A phenylalanine, flanked along its β-strand by arginine and lysine side chains, marked the site examined on the FKBP-type domain of bovine peptidyl-prolyl cis-trans isomerase FKBP9. Mutants of a 94-residue minibinder were ranked against this site, each compared with the reference, meaning the best design up to that point. All structures and effects on binding described here came from computational prediction, and none was measured in the laboratory.

The target sequence was: GDFVRYHYVGTFPDGQKFDSSYDRDSTFNVFVGKGQLIAGMDQALVGMCVNERRFVKIPPKLAYGSDGVSGVIPPDSVLHFDVLLMDIW

The starting binder sequence was: MYIRAVAGSNRDGTVWLIIEDEEAPDDEIVIYKLERNEDGEMGIYFFDEDGESVFVPEEELAEAAREAVRRRLSIEEFAEAVLEAVERARRRAQ

This is the structural model for those sequences.
Amino acid sequence: GDFVRYHYVGTFPDGQKFDSSYDRDSTFNVFVGKGQLIAGMDQALVGMCVNERRFVKIPPKLAYGSDGVSGVIPPDSVLHFDVLLMDIW
Amino acid sequence: MYIRAVAGSNRDGTVWLIIEDEEAPDDEIVIYKLERNEDGEMGIYFFDEDGESVFVPEEELAEAAREAVRRRLSIEEFAEAVLEAVERARRRAQ
């Protein structure tokens, strides 16, 4: 579990953006592999180097599943992330 | 080769991308990452139906994305632009 800072853009398969750290002008800061992220994102961040960029497709089973997030993520949503790792502490 | 791609911009002017290969499995995460080729250029390897790879430099994809945002291209128009970049790279490799 390293502590990382990363920028991301989260979108649905049709390109509709549901969240972006760039639009908040701040990175997202978390411990990797500690259950603070959806499982797919924890997996995608493993082994990333500083300044590495990844484009990630996360199936619903590794995201928010059939529950979704009310008003934000529909049930059974595939999510796409454009991720840029800024720092590892 | 079939590529689905979408681009957009953030408030600070940076661009984001979705890149998807229709052949990717639906039950695992799929990661497309920037890699260095033999010449040290950063970019993405795309794979065709025969498993042959084509390397597209990051700058070509970024320029296509910036153009897509500037011209307000549709999803289909941007996908065509990415395919054109792949085809240009394929021709250079021949």

In the starting model, the binder's third strand paired with the target's strand, with backbone hydrogen bonds joining binder Val30 to target Lys57 and binder Tyr32 to the phenylalanine, target Phe55. The binder's second strand lay across target Val9, Thr11, His80 and Asp82, while its first strand and the following loop reached target Ser20, Tyr22 and Asp23. Residues below belong to the binder unless assigned to the target.

Predicted binding with Glu28Trp/Tyr32Val worsened greatly relative to the starting design. Glu28 had only grazed the target, whereas Tyr32 had both paired with and rested against target Phe55. The mutant could not be placed reliably. Loss of the aromatic ring was a plausible cause, although the bulky tryptophan may also have interfered.

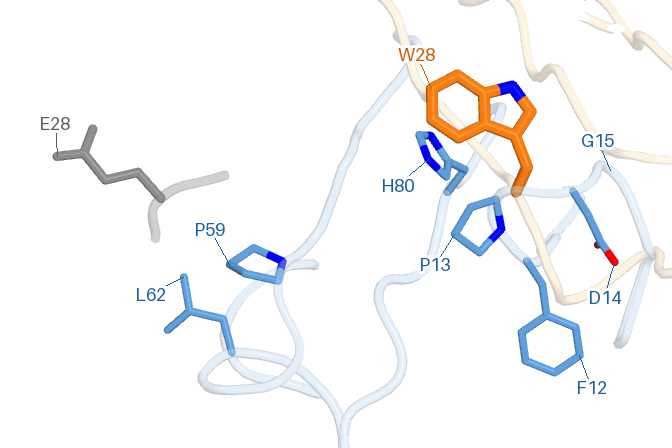
Glu28Trp overlaid on the reference pose, with the old side chain in gray, the new in orange, and target residues including Pro59, Leu62 and His80 in blue. Each close-up shows one of several predicted models, with close polar atoms joined by dashes; the description keeps to bonds found in a majority of the models.

Asn10Asp/Ile19Thr was predicted to disfavor complex formation. Asn10 had hydrogen-bonded to target Ser20 and leaned on target Tyr22, while Ile19 had no consistent partner. The mutant's binding mode was uncertain, and the added charge could not be separated from the loss of a hydrophobic strand residue.

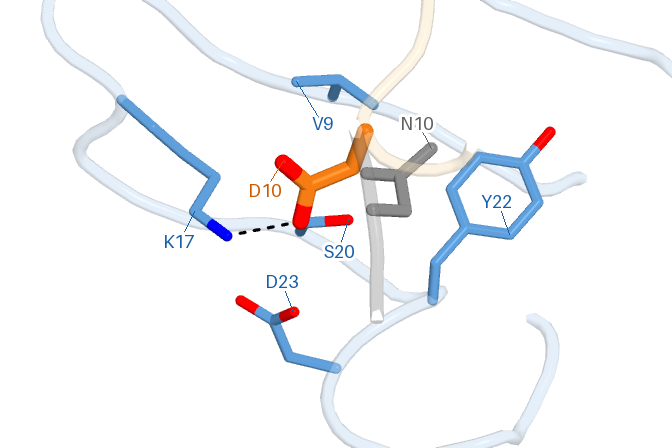
Asn10Asp near target Ser20, Tyr22 and Asp23.

There was reason to expect that Ile29Leu made binding stronger, and this mutant became the reference. The loop leucine kept contact with target Gly40, Gln43 and Ile58 but not Ala44. Elsewhere, Ile18 reached target Thr11 and Asp27 formed a backbone hydrogen bond with target Lys61, while Ile31 left target Val56. Moving the side-chain branch away from the backbone may have let the loop settle more comfortably.

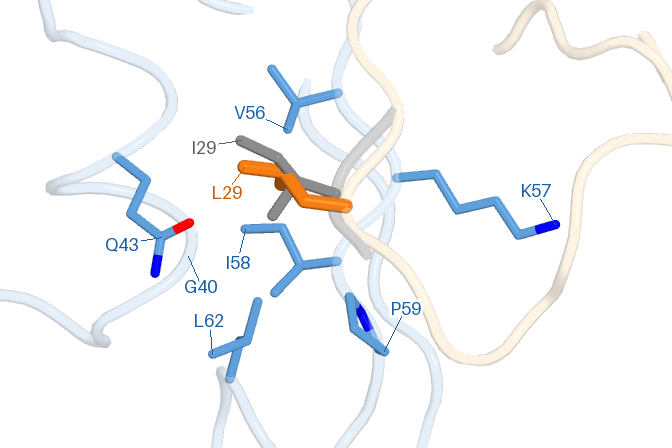
Ile29Leu among target Gly40, Gln43 and Ile58.

Modelled binding with Arg4Glu/Arg11Asp worsened. Glu4 lacked the arginine's hydrogen bond to the backbone of target Pro13. Asp11 gave up a salt bridge to target Asp25 and set a carboxylate beside target Asp23. Repulsion from this acidic loop probably contributed, though neither substitution was tested alone.

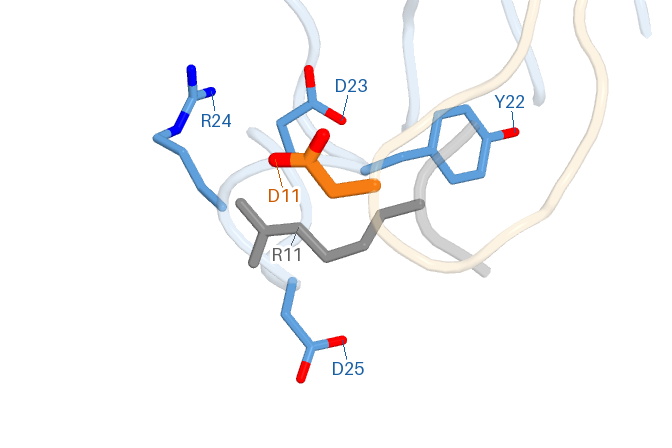
Arg11Asp beside target Asp23, Arg24 and Asp25.

Arg11Asp/Leu17Ala was computed to disfavor complex formation strongly, and no dependable pose emerged. Besides repeating the charge reversal, it shortened a second-strand leucine that had rested on target Phe55. The greater penalty than in the preceding mutant suggested that covering this ring mattered.

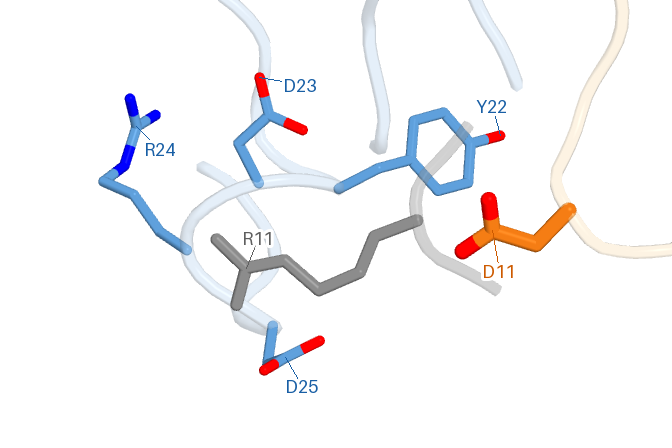
Arg11Asp superimposed on the reference pose, with target Tyr22 to Asp25.

Glu28Lys/Tyr32Asp was expected to make binding much weaker. The binder's position became indeterminate, as it had when these two residues were first replaced. Since Glu28 merely brushed target Lys57 and Pro59, the likelier explanation was the exchange of an aromatic ring for a short, charged group beside target Phe55.

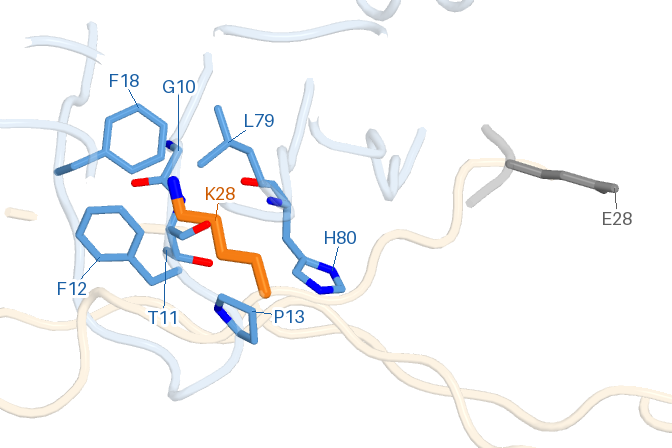
Glu28Lys overlaid on the reference pose, with target Phe12, Pro13 and His80.

Predicted binding with Asn10Asp alone worsened. The reference asparagine lay against target Tyr22, but the aspartate held no stable contact. The two side chains are nearly the same size, so the cost probably arose from charge, perhaps through proximity to the target's acidic loop.

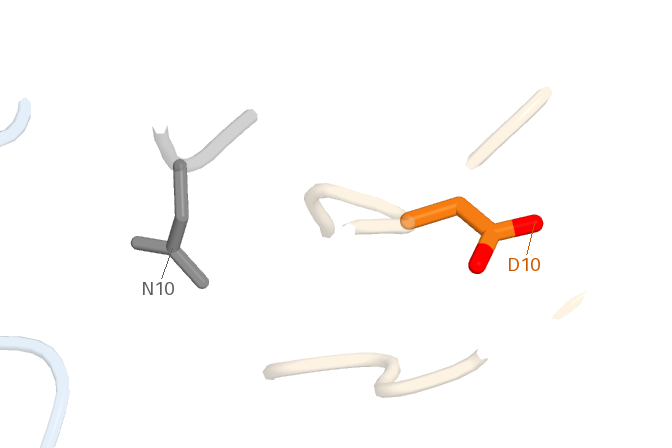
Asn10Asp, with the reference binder superimposed on the mutant's pose.

In the predictions, Asn10Tyr/Glu20Tyr heavily disfavored complex formation. Glu20, on the second strand, had formed a salt bridge with target Lys57 and a hydrogen bond with target His80. Tyrosine could not supply that charge, and a ring at position 10 may have crowded target Tyr22, but there was no trustworthy pose in which to check either idea.

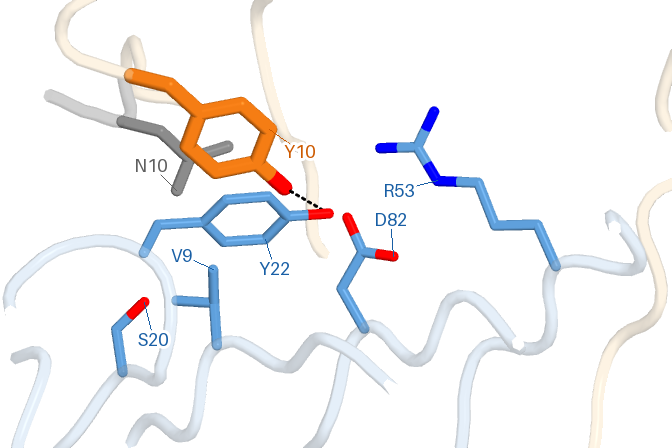
Asn10Tyr with target Val9, Ser20 and Tyr22.

There was reason to expect that Ser9Glu/Ile44Leu made binding much stronger, and both substitutions joined Leu29 in the reference. Glu9 made a backbone hydrogen bond with target Lys17, which serine had scarcely reached, while Leu44, on the fifth strand, drew back from target Phe55. Arg4 gained contacts with target Phe12 and His80, and Ile18 with target Phe81. However, Val15, Trp16 and Glu20 lost contacts with target Arg53, Asp82 and Lys57, respectively. This mixed exchange did not explain the size of the gain.

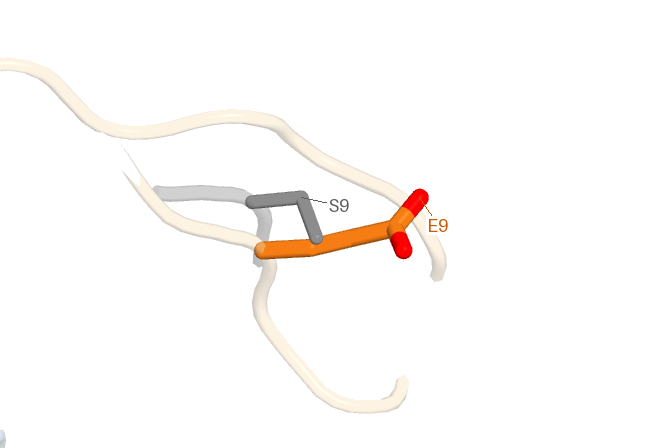
Ser9Glu on the binder.

Computed binding with Ala24Trp/Lys33Gln worsened. Gln33 removed a positive charge from beside target Arg54 and hydrogen-bonded to target Glu52 and Arg54, and Trp24 kept the backbone bond to target Lys57. These apparently benign changes did not account for the result, although Arg4 did lose its contacts with target Phe12 and His80.

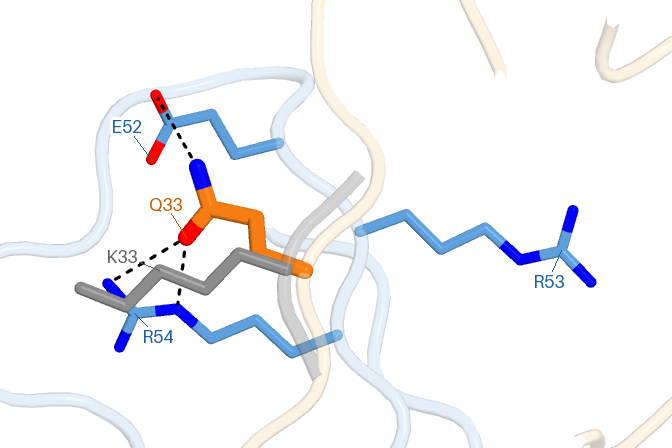
Lys33Gln beside target Glu52, Arg53 and Arg54.

Asp12Gln/Ile19Phe was predicted to disfavor complex formation markedly, leaving the binder without a well-defined placement. Asp12 had only skimmed target Tyr22, whereas Ile19 now bore against target Phe55 in the reference. A rigid phenyl ring may have been too large for that space.

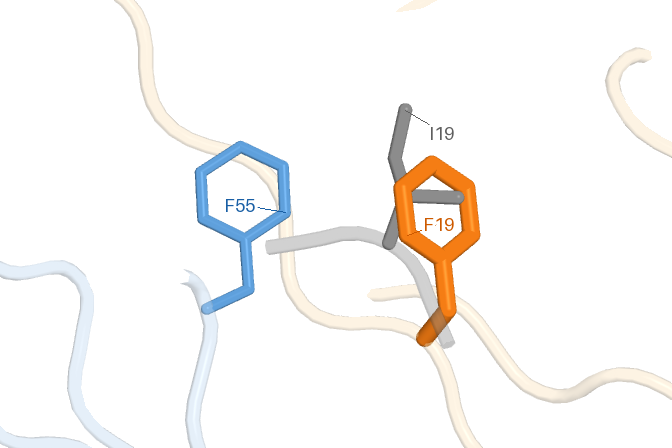
Ile19Phe next to target Phe55.

Much weaker binding was expected of Val15Glu/Leu34Lys. Val15 had no persistent target contact, but Leu34 had paired with the backbone of target Arg53 and lain against both that residue and target Phe55. No reliable complex was obtained. Lysine would plausibly be unwelcome between an arginine and a nonpolar ring, and Glu15 might also have unsettled the binder's own sheet.

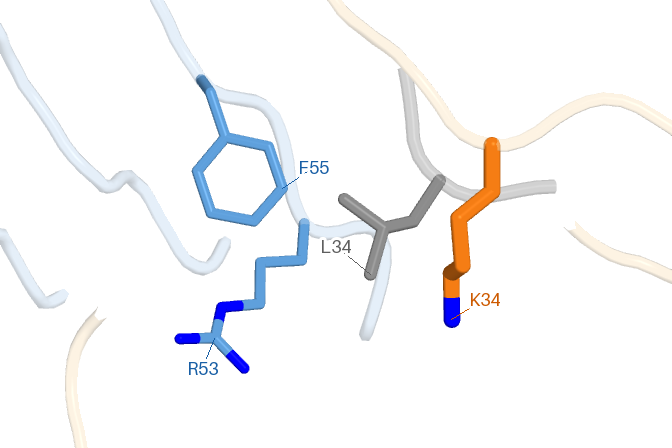
Leu34Lys with target Arg53 and Phe55.

Modelled binding with Asp26Phe/Tyr32Glu worsened sharply, and the pose was again unresolved. The mutant removed a loop aspartate that had formed a salt bridge with target Lys57 and touched target Val78. It also replaced the tyrosine beside target Phe55 with an acid, so either loss could have been responsible.

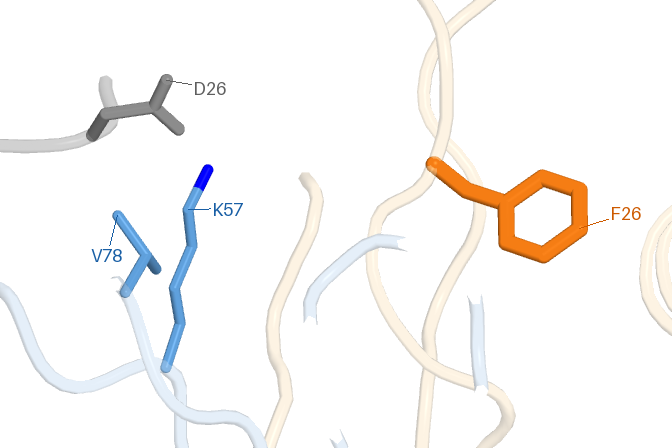
Asp26Phe overlaid on the reference pose, with target Lys57 and Val78.

Ile19Arg/Asp27Trp likely disfavored complex formation to a large degree, according to the model. Ile19 had offered a nonpolar surface to target Phe55, and Asp27 a backbone hydrogen bond to target Lys61. Burial of a charge and crowding of the loop were both possible causes, which the uncertain structure could not distinguish.

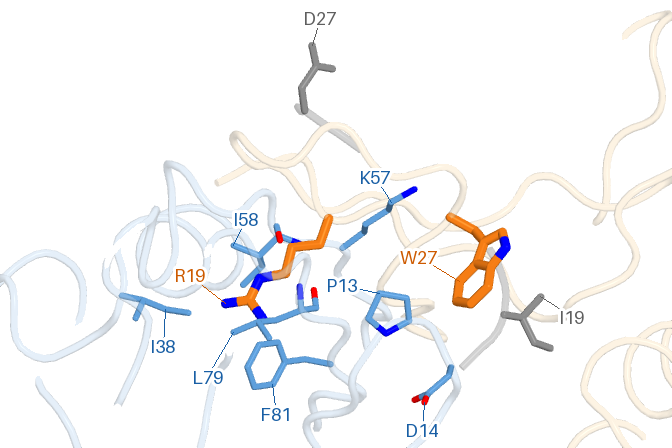
Ile19Arg/Asp27Trp superimposed on the reference pose, with target Lys57, Ile58 and Phe81.

There was reason to expect that Val6Ser/Ile75Asn made binding stronger, and the pair was carried into the reference. Asn75, on the second helix, hydrogen-bonded to the backbone of target Asp14, which isoleucine had hardly touched, while Ser6 eased away from target Gly15. Glu20 gained packing and a salt bridge with target Lys57, and Arg4 released target Phe12 and Pro13. Polar side chains may have better suited the exposed backbone of this target loop.

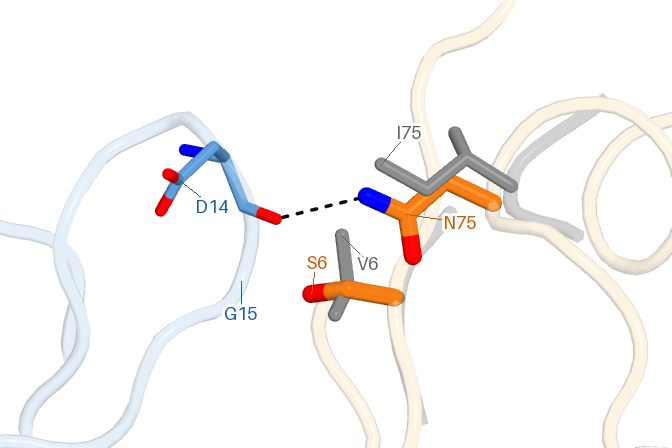
Val6Ser/Ile75Asn near target Asp14 and Gly15.

Predicted binding with Arg11Ser held, and the reference was retained. Serine stayed against target Asp23 and still hydrogen-bonded to it, while Leu17 gained a backbone bond to target Asp82. A positive charge therefore seemed dispensable at position 11, even though both mutants carrying a negative one had fared poorly.

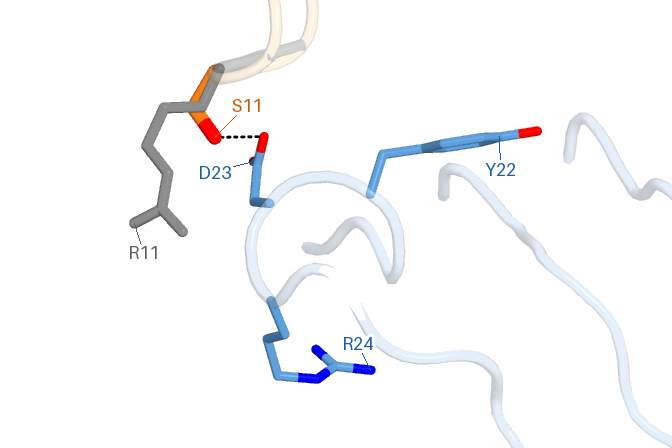
Arg11Ser beside target Tyr22, Asp23 and Arg24.

Leu17Phe/Glu20Asp was computed to leave complex formation essentially unaffected and was not adopted. Phe17 remained on target Phe55 and also reached target Arg53, while Asp20 preserved the salt bridge to target Lys57 and the contact with target His80. Each substitution conserved the chemical character of its position, which probably explained the tolerance.

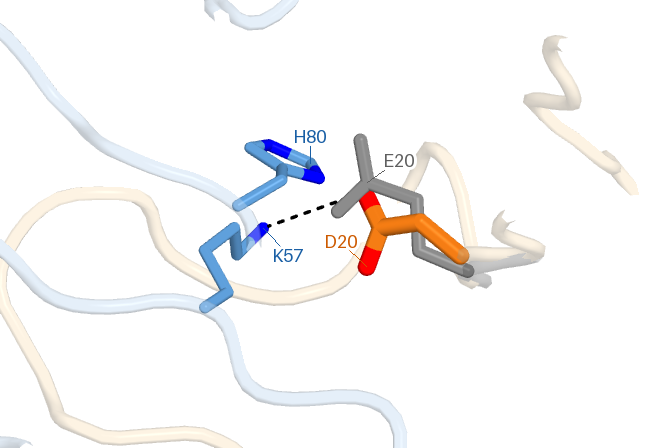
Glu20Asp with target Lys57 and His80.

Val30Leu/Asn75Ile was expected to make binding much weaker. Leu30 kept the backbone pairing with target Lys57 and added packing against it, whereas Ile75 touched target Asp14 without hydrogen-bonding to it. Loss of that bond may have contributed, as may leucine's lower preference for β-structure, but the contacts changed little for so large a decline.

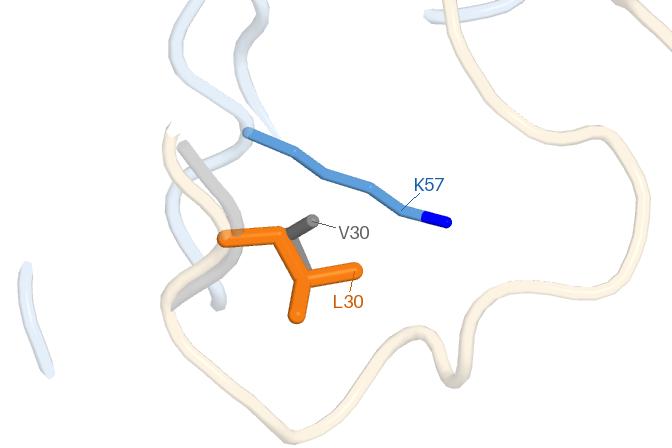
Val30Leu next to target Lys57.

The best design overall was thus Val6Ser/Ser9Glu/Ile29Leu/Ile44Leu/Ile75Asn, which had a confidently modelled interface and was predicted to bind far better than the starting binder.

Its sequence was: MYIRASAGENRDGTVWLIIEDEEAPDDELVIYKLERNEDGEMGLYFFDEDGESVFVPEEELAEAAREAVRRRLSNEEFAEAVLEAVERARRRAQ

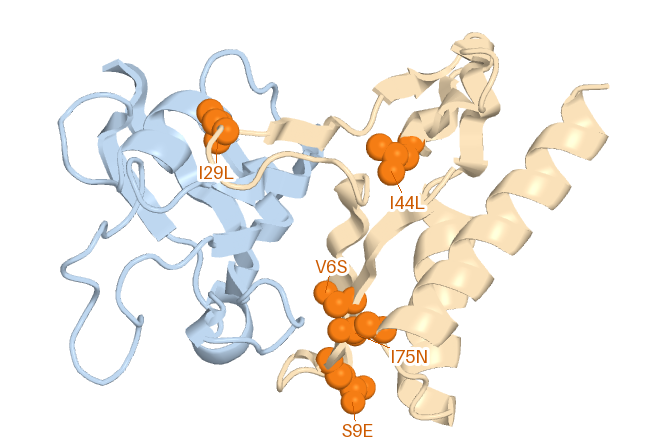
The whole final complex, with the target in pale blue, the binder in pale orange and the side chains that differ from the start as orange spheres.

Taken together, the predictions favored a binder that paired its backbone with target Lys57, Phe55 and Arg53 through positions 30, 32 and 34, and that surrounded target Phe55 with largely nonpolar side chains. These were leucine or phenylalanine at 17, isoleucine at 19, tyrosine at 32 and leucine at 34 and 44. Trp16 and Ile18 extended this surface across the target's sheet, and leucine was preferred to isoleucine at 29, beside the target's helix. At the rim, the favored designs placed acids at 20 and 26 near target Lys57, asparagine at 10, and arginine or serine at 11. Glu9 with Leu44, and Ser6 with Asn75, were supported only as pairs.

The predictions argued against charged or shortened side chains around target Phe55, extra bulk at 19, loss of the acids facing target Lys57, and negative charge at 10 or 11 near the target's acidic loop. Of these cautions, only that against Asp10 rested on a single substitution, and the others were inferred from double mutants.